# Refining an antibody Fv against an anti-sigma factor antagonist

The target is an anti-sigma factor antagonist from Bdellovibrionales, or possibly one domain of it.

Target sequence: MTKNIGIKIEDNGKAKVVSIEGLLDAPMASAVHERLYDVLEGDTSTLIFNLENLEYISSAGLRVLLYSAQKMQAKKGKTALCKLPKNVQRVLDISGLNTVFTIYPDVSEAIAAMA

The site is mostly helical and mixes acidic, basic and hydrophobic surfaces. The binder is an antibody Fv.

Starting design: VH: EVQLVESGGGLVQPGGSLRLSCATSGYTFDYYPIHWVRQAPGKGLEWVASIEVVRGITNYNQRFKGRFTISLDKSKRTAYLQMNSLRAEDTAVYYCASQLFGPLLYWGQGTLVTVSS VL: DIQMTQSPSSLSASVGDRVTITCRASQSPSSYILIVVHWYQQKPGKAPKVLISYNTILESGVPSRFSGSGSGTDFTLTISSLQPEDFATYYCQHDYDDILTFGQGTKVEIK

Here is the predicted structure of the unmutated complex.
Amino acid sequence: MTKNIGIKIEDNGKAKVVSIEGLLDAPMASAVHERLYDVLEGDTSTLIFNLENLEYISSAGLRVLLYSAQKMQAKKGKTALCKLPKNVQRVLDISGLNTVFTIYPDVSEAIAAMA
Amino acid sequence: EVQLVESGGGLVQPGGSLRLSCATSGYTFDYYPIHWVRQAPGKGLEWVASIEVVRGITNYNQRFKGRFTISLDKSKRTAYLQMNSLRAEDTAVYYCASQLFGPLLYWGQGTLVTVSS
Amino acid sequence: DIQMTQSPSSLSASVGDRVTITCRASQSPSSYILIVVHWYQQKPGKAPKVLISYNTILESGVPSRFSGSGSGTDFTLTISSLQPEDFATYYCQHDYDDILTFGQGTKVEIK
């Protein structure tokens, strides 16, 4: 992460949509966690990650996404990933984590399914 | 370099009290919960308590209800475990650890607490 | 409340052997969509060290002979070719709603 511009959080009705761009490495994973702190500890019931512009994901990156999903699950919320680049999808497949996440082709479909 | 250093262990009589300290450095203290985990001689790991740094939210293993209290001093980047009404079964090495994105990623080397007459 | 049951409690194996350690979660899947475990190695006199997080993610610096698998309530740590330095006790760990639970541990002894 070269600055704070790689993370965007938007309200979309009942959901928070988090877009992550560039390199999801250890510094960026920390930045994502800090930006999501109130979302994860608060009342948000639906969390959607838009990964369309993600170029790379490290182990730390995978962990922050899994941690977010776990925190949401503990409060009976829902988490999804959307628009996975092929290289990111391959990392999930090789790691055996492709079945751990709920994955949709895009944000619109995720919102429709998670209503 | 991330470091967690426990101190304050020692010999204490049953019914006594002891306060453990966990000094931290080398990472962003504010966003990662601190945990205490203990290990009795020859036994497994047993989670004791945690404290979330930003809001000060605490969680405890029910086994220690009312006897142990976890707390923070943010200015010193230090967590504490206050142990009261100590029993022989509380004899253990006490570790502090920092939770980063799920697992307890950074651990101290532990401090021994011995509860004996 | 989730309890983590490891098996075996101890094992003895030779250098080069494949070693498998299992961890079973006690809770019903209906309460969780996602059950995950972390695996720790602890050598005598040392603090535990994370080997694998979230079932399968190998931590930095951990040899590739270690792998994790499993889903639902059953999870496995595998050492594909046991080395002398792998003599240790291994723990699985789960957390839910900020409560952490460790398995009772598996002691691996090298013949």

Heavy- and light-chain residues carry the prefixes H: and L:, while target residues have none. Numbering is sequential along each chain. At the start, the heavy chain covers the helix bearing H33, Y37 and D38, and the light chain lies along the stretch from S59 to A74. All structures and binding effects described here are computed, not measured.

## Step 1: L:Y32->N

In CDR-L1, L:Y32 rests against Q73. Replacing it with asparagine leaves predicted affinity about the same. The smaller residue makes no lasting contact, which suggests that the ring contributes little. The starting design remains the current lead.

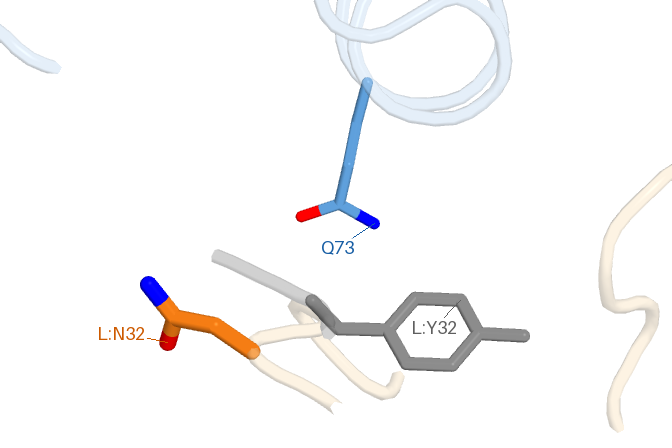
L:Y32->N beside Q73, with the old side chain in gray, the new one in orange and target residues in blue. The close-ups each come from a single predicted structure, whose polar contacts are dashed; the description keeps to bonds found in a majority of the models.

## Step 2: H:V54->W and L:Y32->N

H:V54 in CDR-H2, which touches Y37, becomes tryptophan, while L:Y32 again gives up its ring beside Q73. The pair is computed to be neutral and is not kept.

H:W54 still meets Y37, and L:N32 only grazes Q73. H:P103 gains contact with R63, but L:Y54 no longer packs against Y67, and the L:D98 salt bridge to K71 is lost. Extra bulk at H:54 seems to offer no net benefit.

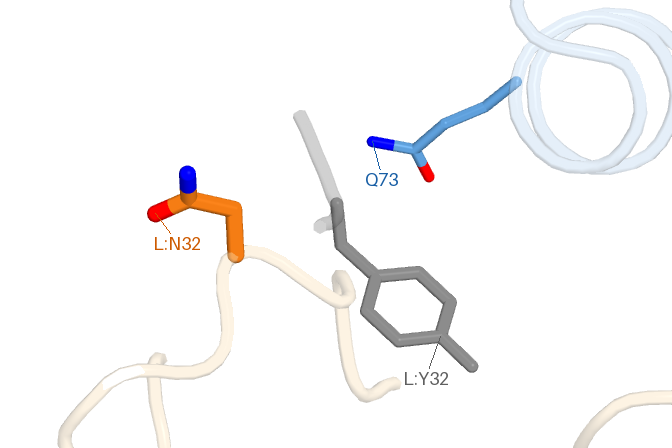
L:Y32->N, shown with Q73.

## Step 3: H:T28->S, H:F101->L and L:S31->Y

H:F101 in CDR-H3 sits between two helices, against A29, S30, H33, R63 and V64. H:T28 and L:S31 merely brush E34 and K76, respectively. Together, the three substitutions are predicted to strengthen binding, and this design becomes the current lead.

H:L101 keeps H33, R63 and V64 and trades A29 and S30 for Y67. H:S28 stays marginal, and L:Y31 has no stable partner. Leucine may fit well between the helices, but its effect cannot be separated from the other two.

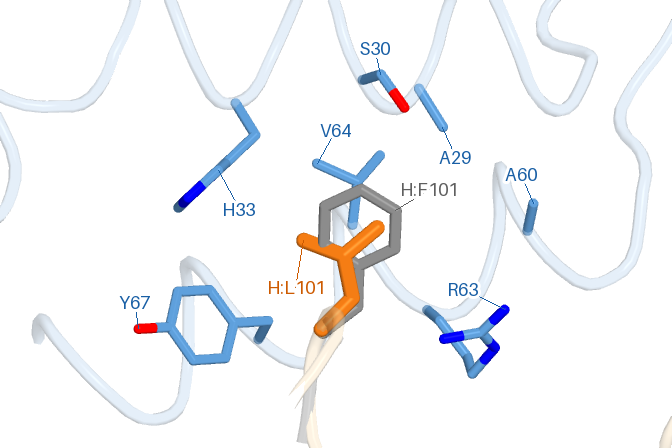
H:F101->L among A29, S30, H33, A60, R63, V64 and Y67.

## Step 4: H:V54->K

The valine lying against Y37 now becomes lysine. Predicted affinity increases, and the substitution joins the current lead.

H:K54 preserves the Y37 contact, and L:E59 adds packing against R63. Lysine can lay its hydrocarbon stem on a ring while bringing positive charge toward the acidic D38. That charge, which valine and tryptophan lack, is a plausible reason, although no new salt bridge appears in this structure.

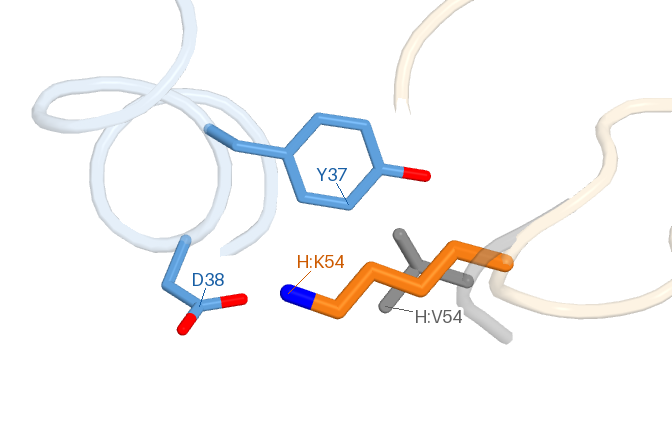
H:V54->K near Y37 and D38.

## Step 5: H:E52->V and L:I57->H

H:E52 scarcely reaches Y37, whereas L:I57 in CDR-L2 nestles against S59, L62 and L97. With valine and histidine in their places, the design is a far poorer predicted binder and is dropped.

The Fv shifts, placing H:V52 on L23 and L:H57 on I94. Heavy-chain hydrogen bonds to H33 and E34 disappear, as does H:R55 packing against E41. Polar histidine probably suits the leucine patch poorly, though the valine may share responsibility.

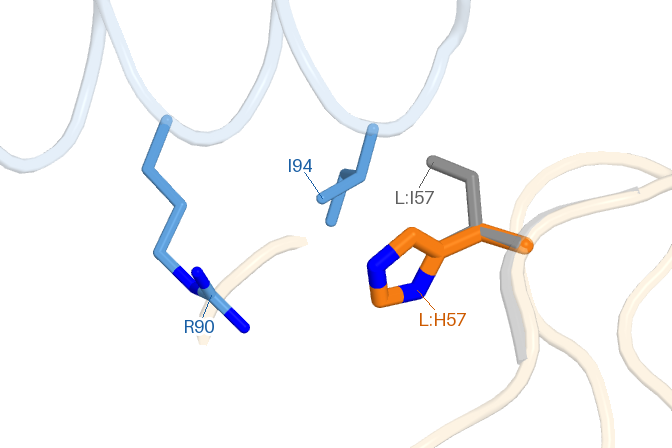
L:I57->H with R90 and I94, the old binder superposed on the new pose.

## Step 6: L:Y32->N, L:T56->S and L:D98->G

In the current lead, L:Y32 makes a backbone hydrogen bond to Q73, L:T56 touches S95 and hydrogen bonds to its backbone, and L:D98 skims K71. Changing all three has little effect on predicted binding, so none is retained.

L:S56 preserves both S95 interactions, suggesting that threonine's methyl group is dispensable. L:N32 and L:G98 have no steady partners. Elsewhere, H:K54 forms a salt bridge with D38, and H:R55 with E41.

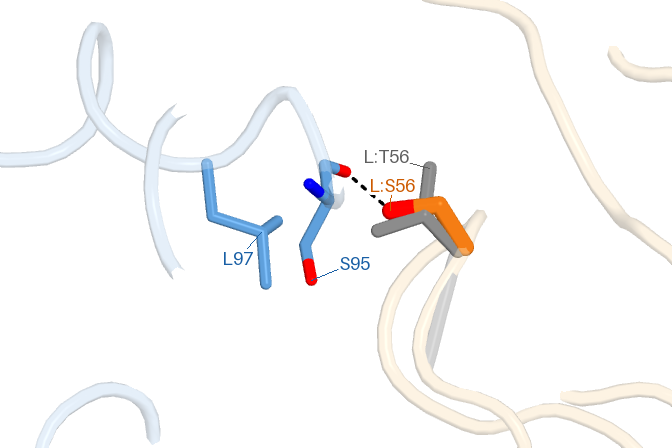
L:T56->S beside S95 and L97.

## Step 7: L:Y32->N

L:Y32, whose backbone bonds to Q73, is now replaced alone in the current lead. By the model, the variant is about as likely to bind, and the lead stands. Asparagine keeps the same hydrogen bond, as is reasonable for a main-chain interaction.

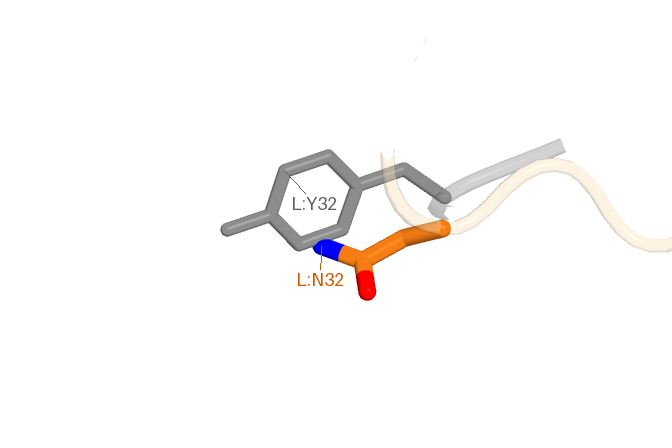
L:Y32->N, with no target residue near enough to draw.

## Step 8: L:Y32->N and L:I33->G

The same substitution at the Q73 backbone bond is paired with glycine in place of L:I33, which lightly touches Q73. The combination is computed to be favorable and becomes the current lead.

The new residues do little directly: L:N32 grazes Q73 and L:G33 grazes V100. However, neighboring L:Y31 now lies against Q70 and Q73, and H:K54 pairs with D38, while L:D95 loses its backbone bond to Q70. Glycine may let CDR-L1 settle differently. Since asparagine alone is neutral, the gain seems to need glycine, either by itself or together with asparagine.

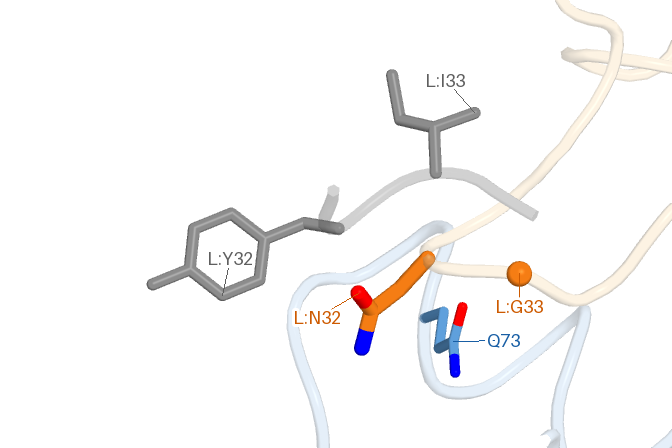
L:Y32->N and L:I33->G near Q73.

## Step 9: L:Y31->S

L:Y31, now covering Q70, Q73 and A74, reverts to serine. Predicted affinity hardly moves, and the current lead keeps tyrosine.

Serine hydrogen bonds to Q73 through both backbone and side chain. L:L34 exchanges A69 for Q73, L:D98 pairs with K71, and H:Y32 bonds to E34. Polar contacts apparently compensate for the missing ring.

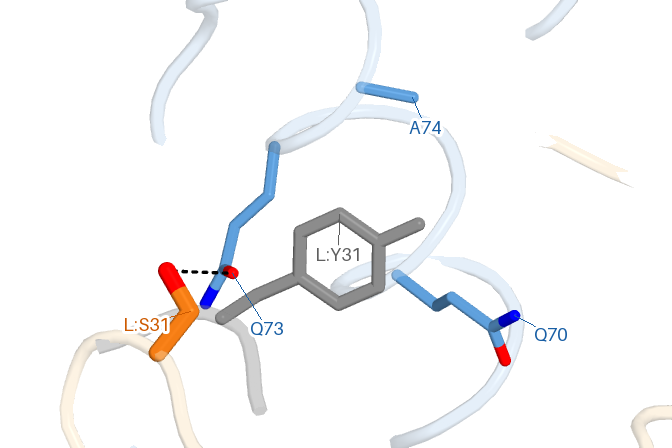
L:Y31->S with Q70, Q73 and A74.

## Step 10: H:E52->D and H:L100->Y

H:E52 sits near the like charge of E41, and the backbone of H:L100 hydrogen bonds to R63. Aspartate and tyrosine here give an equivalent predicted binder, and neither is adopted.

H:D52 bonds to Y37 but remains close to E41. H:Y100 keeps the backbone bond and adds a hydrogen bond to S30. H:Y32 engages E34, while H:L101 loses Y67. The added bonds may only offset the lost packing.

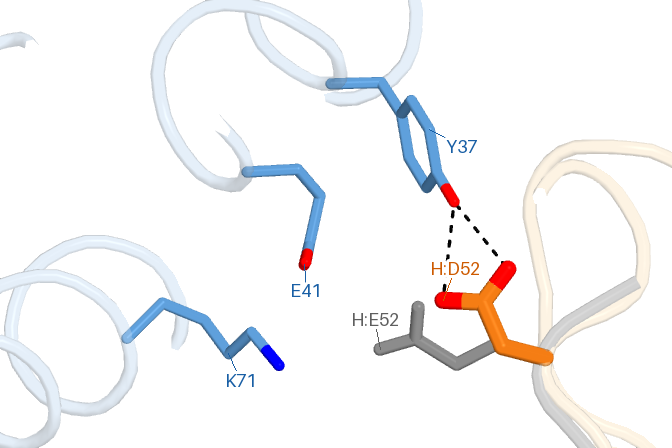
H:E52->D with Y37, E41 and K71.

## Step 11: H:Y31->N and L:Y54->R

H:Y31 lies against E34 and Y37, with a backbone bond to H33. L:Y54 covers R63 and L66 and hydrogen bonds to Q70. Replacing both rings is predicted to weaken binding, so the current lead is unchanged.

Both hydrogen bonds survive, but H:N31 trades Y37 packing for H33, and L:R54 loses R63. Although H:Y32 gains a bond to S30, three polar links vanish: H:S28 to E34, H:K54 to D38, and H:R55 to the E41 backbone. Lost aromatic packing and a positive charge near R63 are both plausible causes.

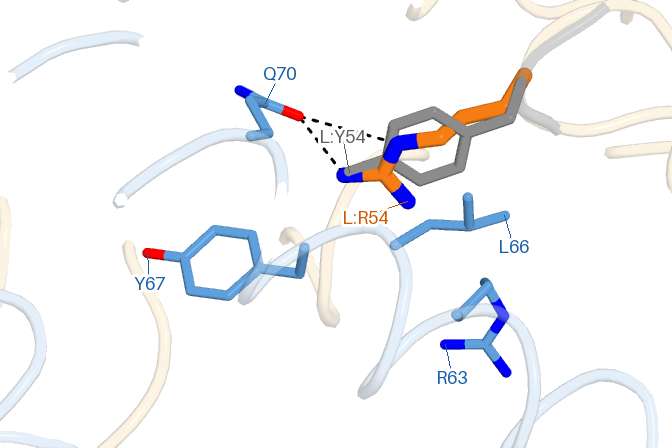
L:Y54->R among R63, L66, Y67 and Q70.

## Step 12: H:E52->D

The glutamate near E41 is shortened on its own. The computed effect is negligible, and glutamate stays. H:D52 again bonds to Y37 with its charge still near E41. The new bond may simply replace one to water.

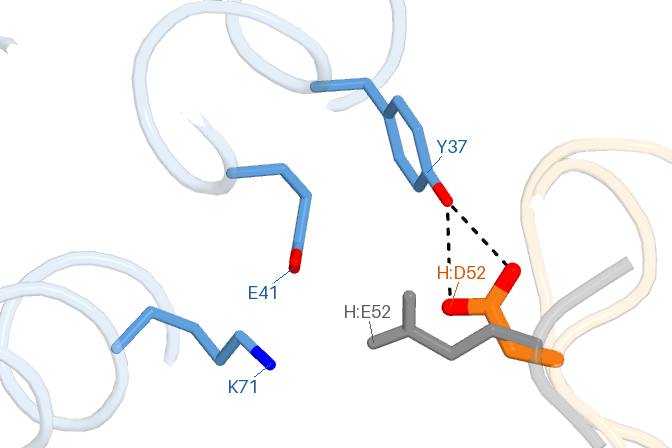
H:E52->D near Y37, E41 and K71.

## Step 13: L:E59->L and L:D98->G

L:E59 packs against R63, forms a salt bridge with it and hydrogen bonds to S59. L:D98 only just reaches K71. With both acids replaced, predicted affinity decreases sharply, and the variant is discarded.

The Fv adopts a different pose, with L:L59 on S95 and L:G98 making no stable contact. Because L:D98->G is tolerated within step 6, losing the glutamate's hold on R63 is the likelier cause.

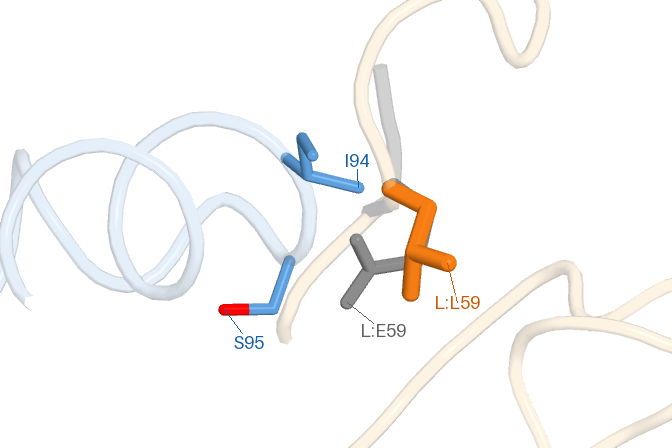
L:E59->L with I94 and S95, the old binder superposed on the new pose.

## Step 14: H:Y31->F and H:L101->F

H:Y31, against E34 and Y37, loses its hydroxyl. H:L101, which touches A29, H33, R63, V64 and Y67, returns to phenylalanine. The model finds binding about equally likely, and the current lead stands.

Both residues keep their packing and backbone bonds. H:F101 adds S30, and H:Y32 bonds to E34. The hydroxyl appears unnecessary, and either hydrophobic residue seems to serve at H:101, which cautions against crediting leucine alone for step 3.

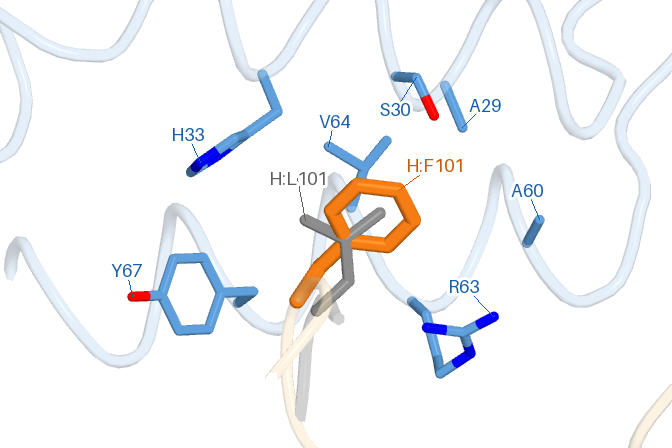
H:L101->F among A29, S30, H33, A60, R63, V64 and Y67.

## The final design

The best design comes from step 8 and carries H:T28->S, H:V54->K, H:F101->L, L:S31->Y, L:Y32->N and L:I33->G. It is a far better predicted binder than the start, with a confidently modelled interface.

Final sequence: VH: EVQLVESGGGLVQPGGSLRLSCATSGYSFDYYPIHWVRQAPGKGLEWVASIEVKRGITNYNQRFKGRFTISLDKSKRTAYLQMNSLRAEDTAVYYCASQLLGPLLYWGQGTLVTVSS VL: DIQMTQSPSSLSASVGDRVTITCRASQSPSYNGLIVVHWYQQKPGKAPKVLISYNTILESGVPSRFSGSGSGTDFTLTISSLQPEDFATYYCQHDYDDILTFGQGTKVEIK

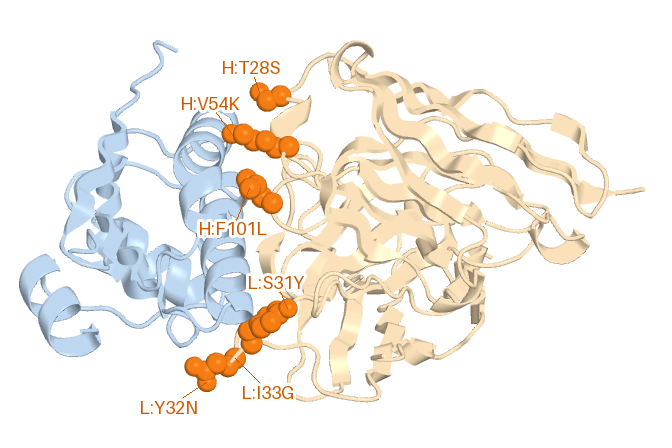
The final complex, with the target in pale blue, the binder in pale orange and the substituted side chains as orange spheres.

## What this target wants

The predictions favor a hydrophobic center around R63, with leucine or phenylalanine at H:101 between the helices, isoleucine at L:57 against L62, L66 and L97, and glutamate at L:59 pairing with R63. They also favor aromatic rings at H:31 and L:54. Support for these positions comes from combined substitutions, so their individual roles are inferred.

Positive charge suits the acidic edge, where H:K54, the one gain traced to a single substitution, meets D38 and H:R55 meets E41. In CDR-L1, the model prefers L:N32 with L:G33 and accepts tyrosine or serine at L:31.

The changes to avoid are those that accompany predicted losses: a polar residue at L:57, removal of the L:59 acid, and replacement of the H:31 and L:54 rings with polar or basic side chains. Extra bulk at H:54 and extra hydrogen bonds from H:52 or H:100 bring no evident predicted gain.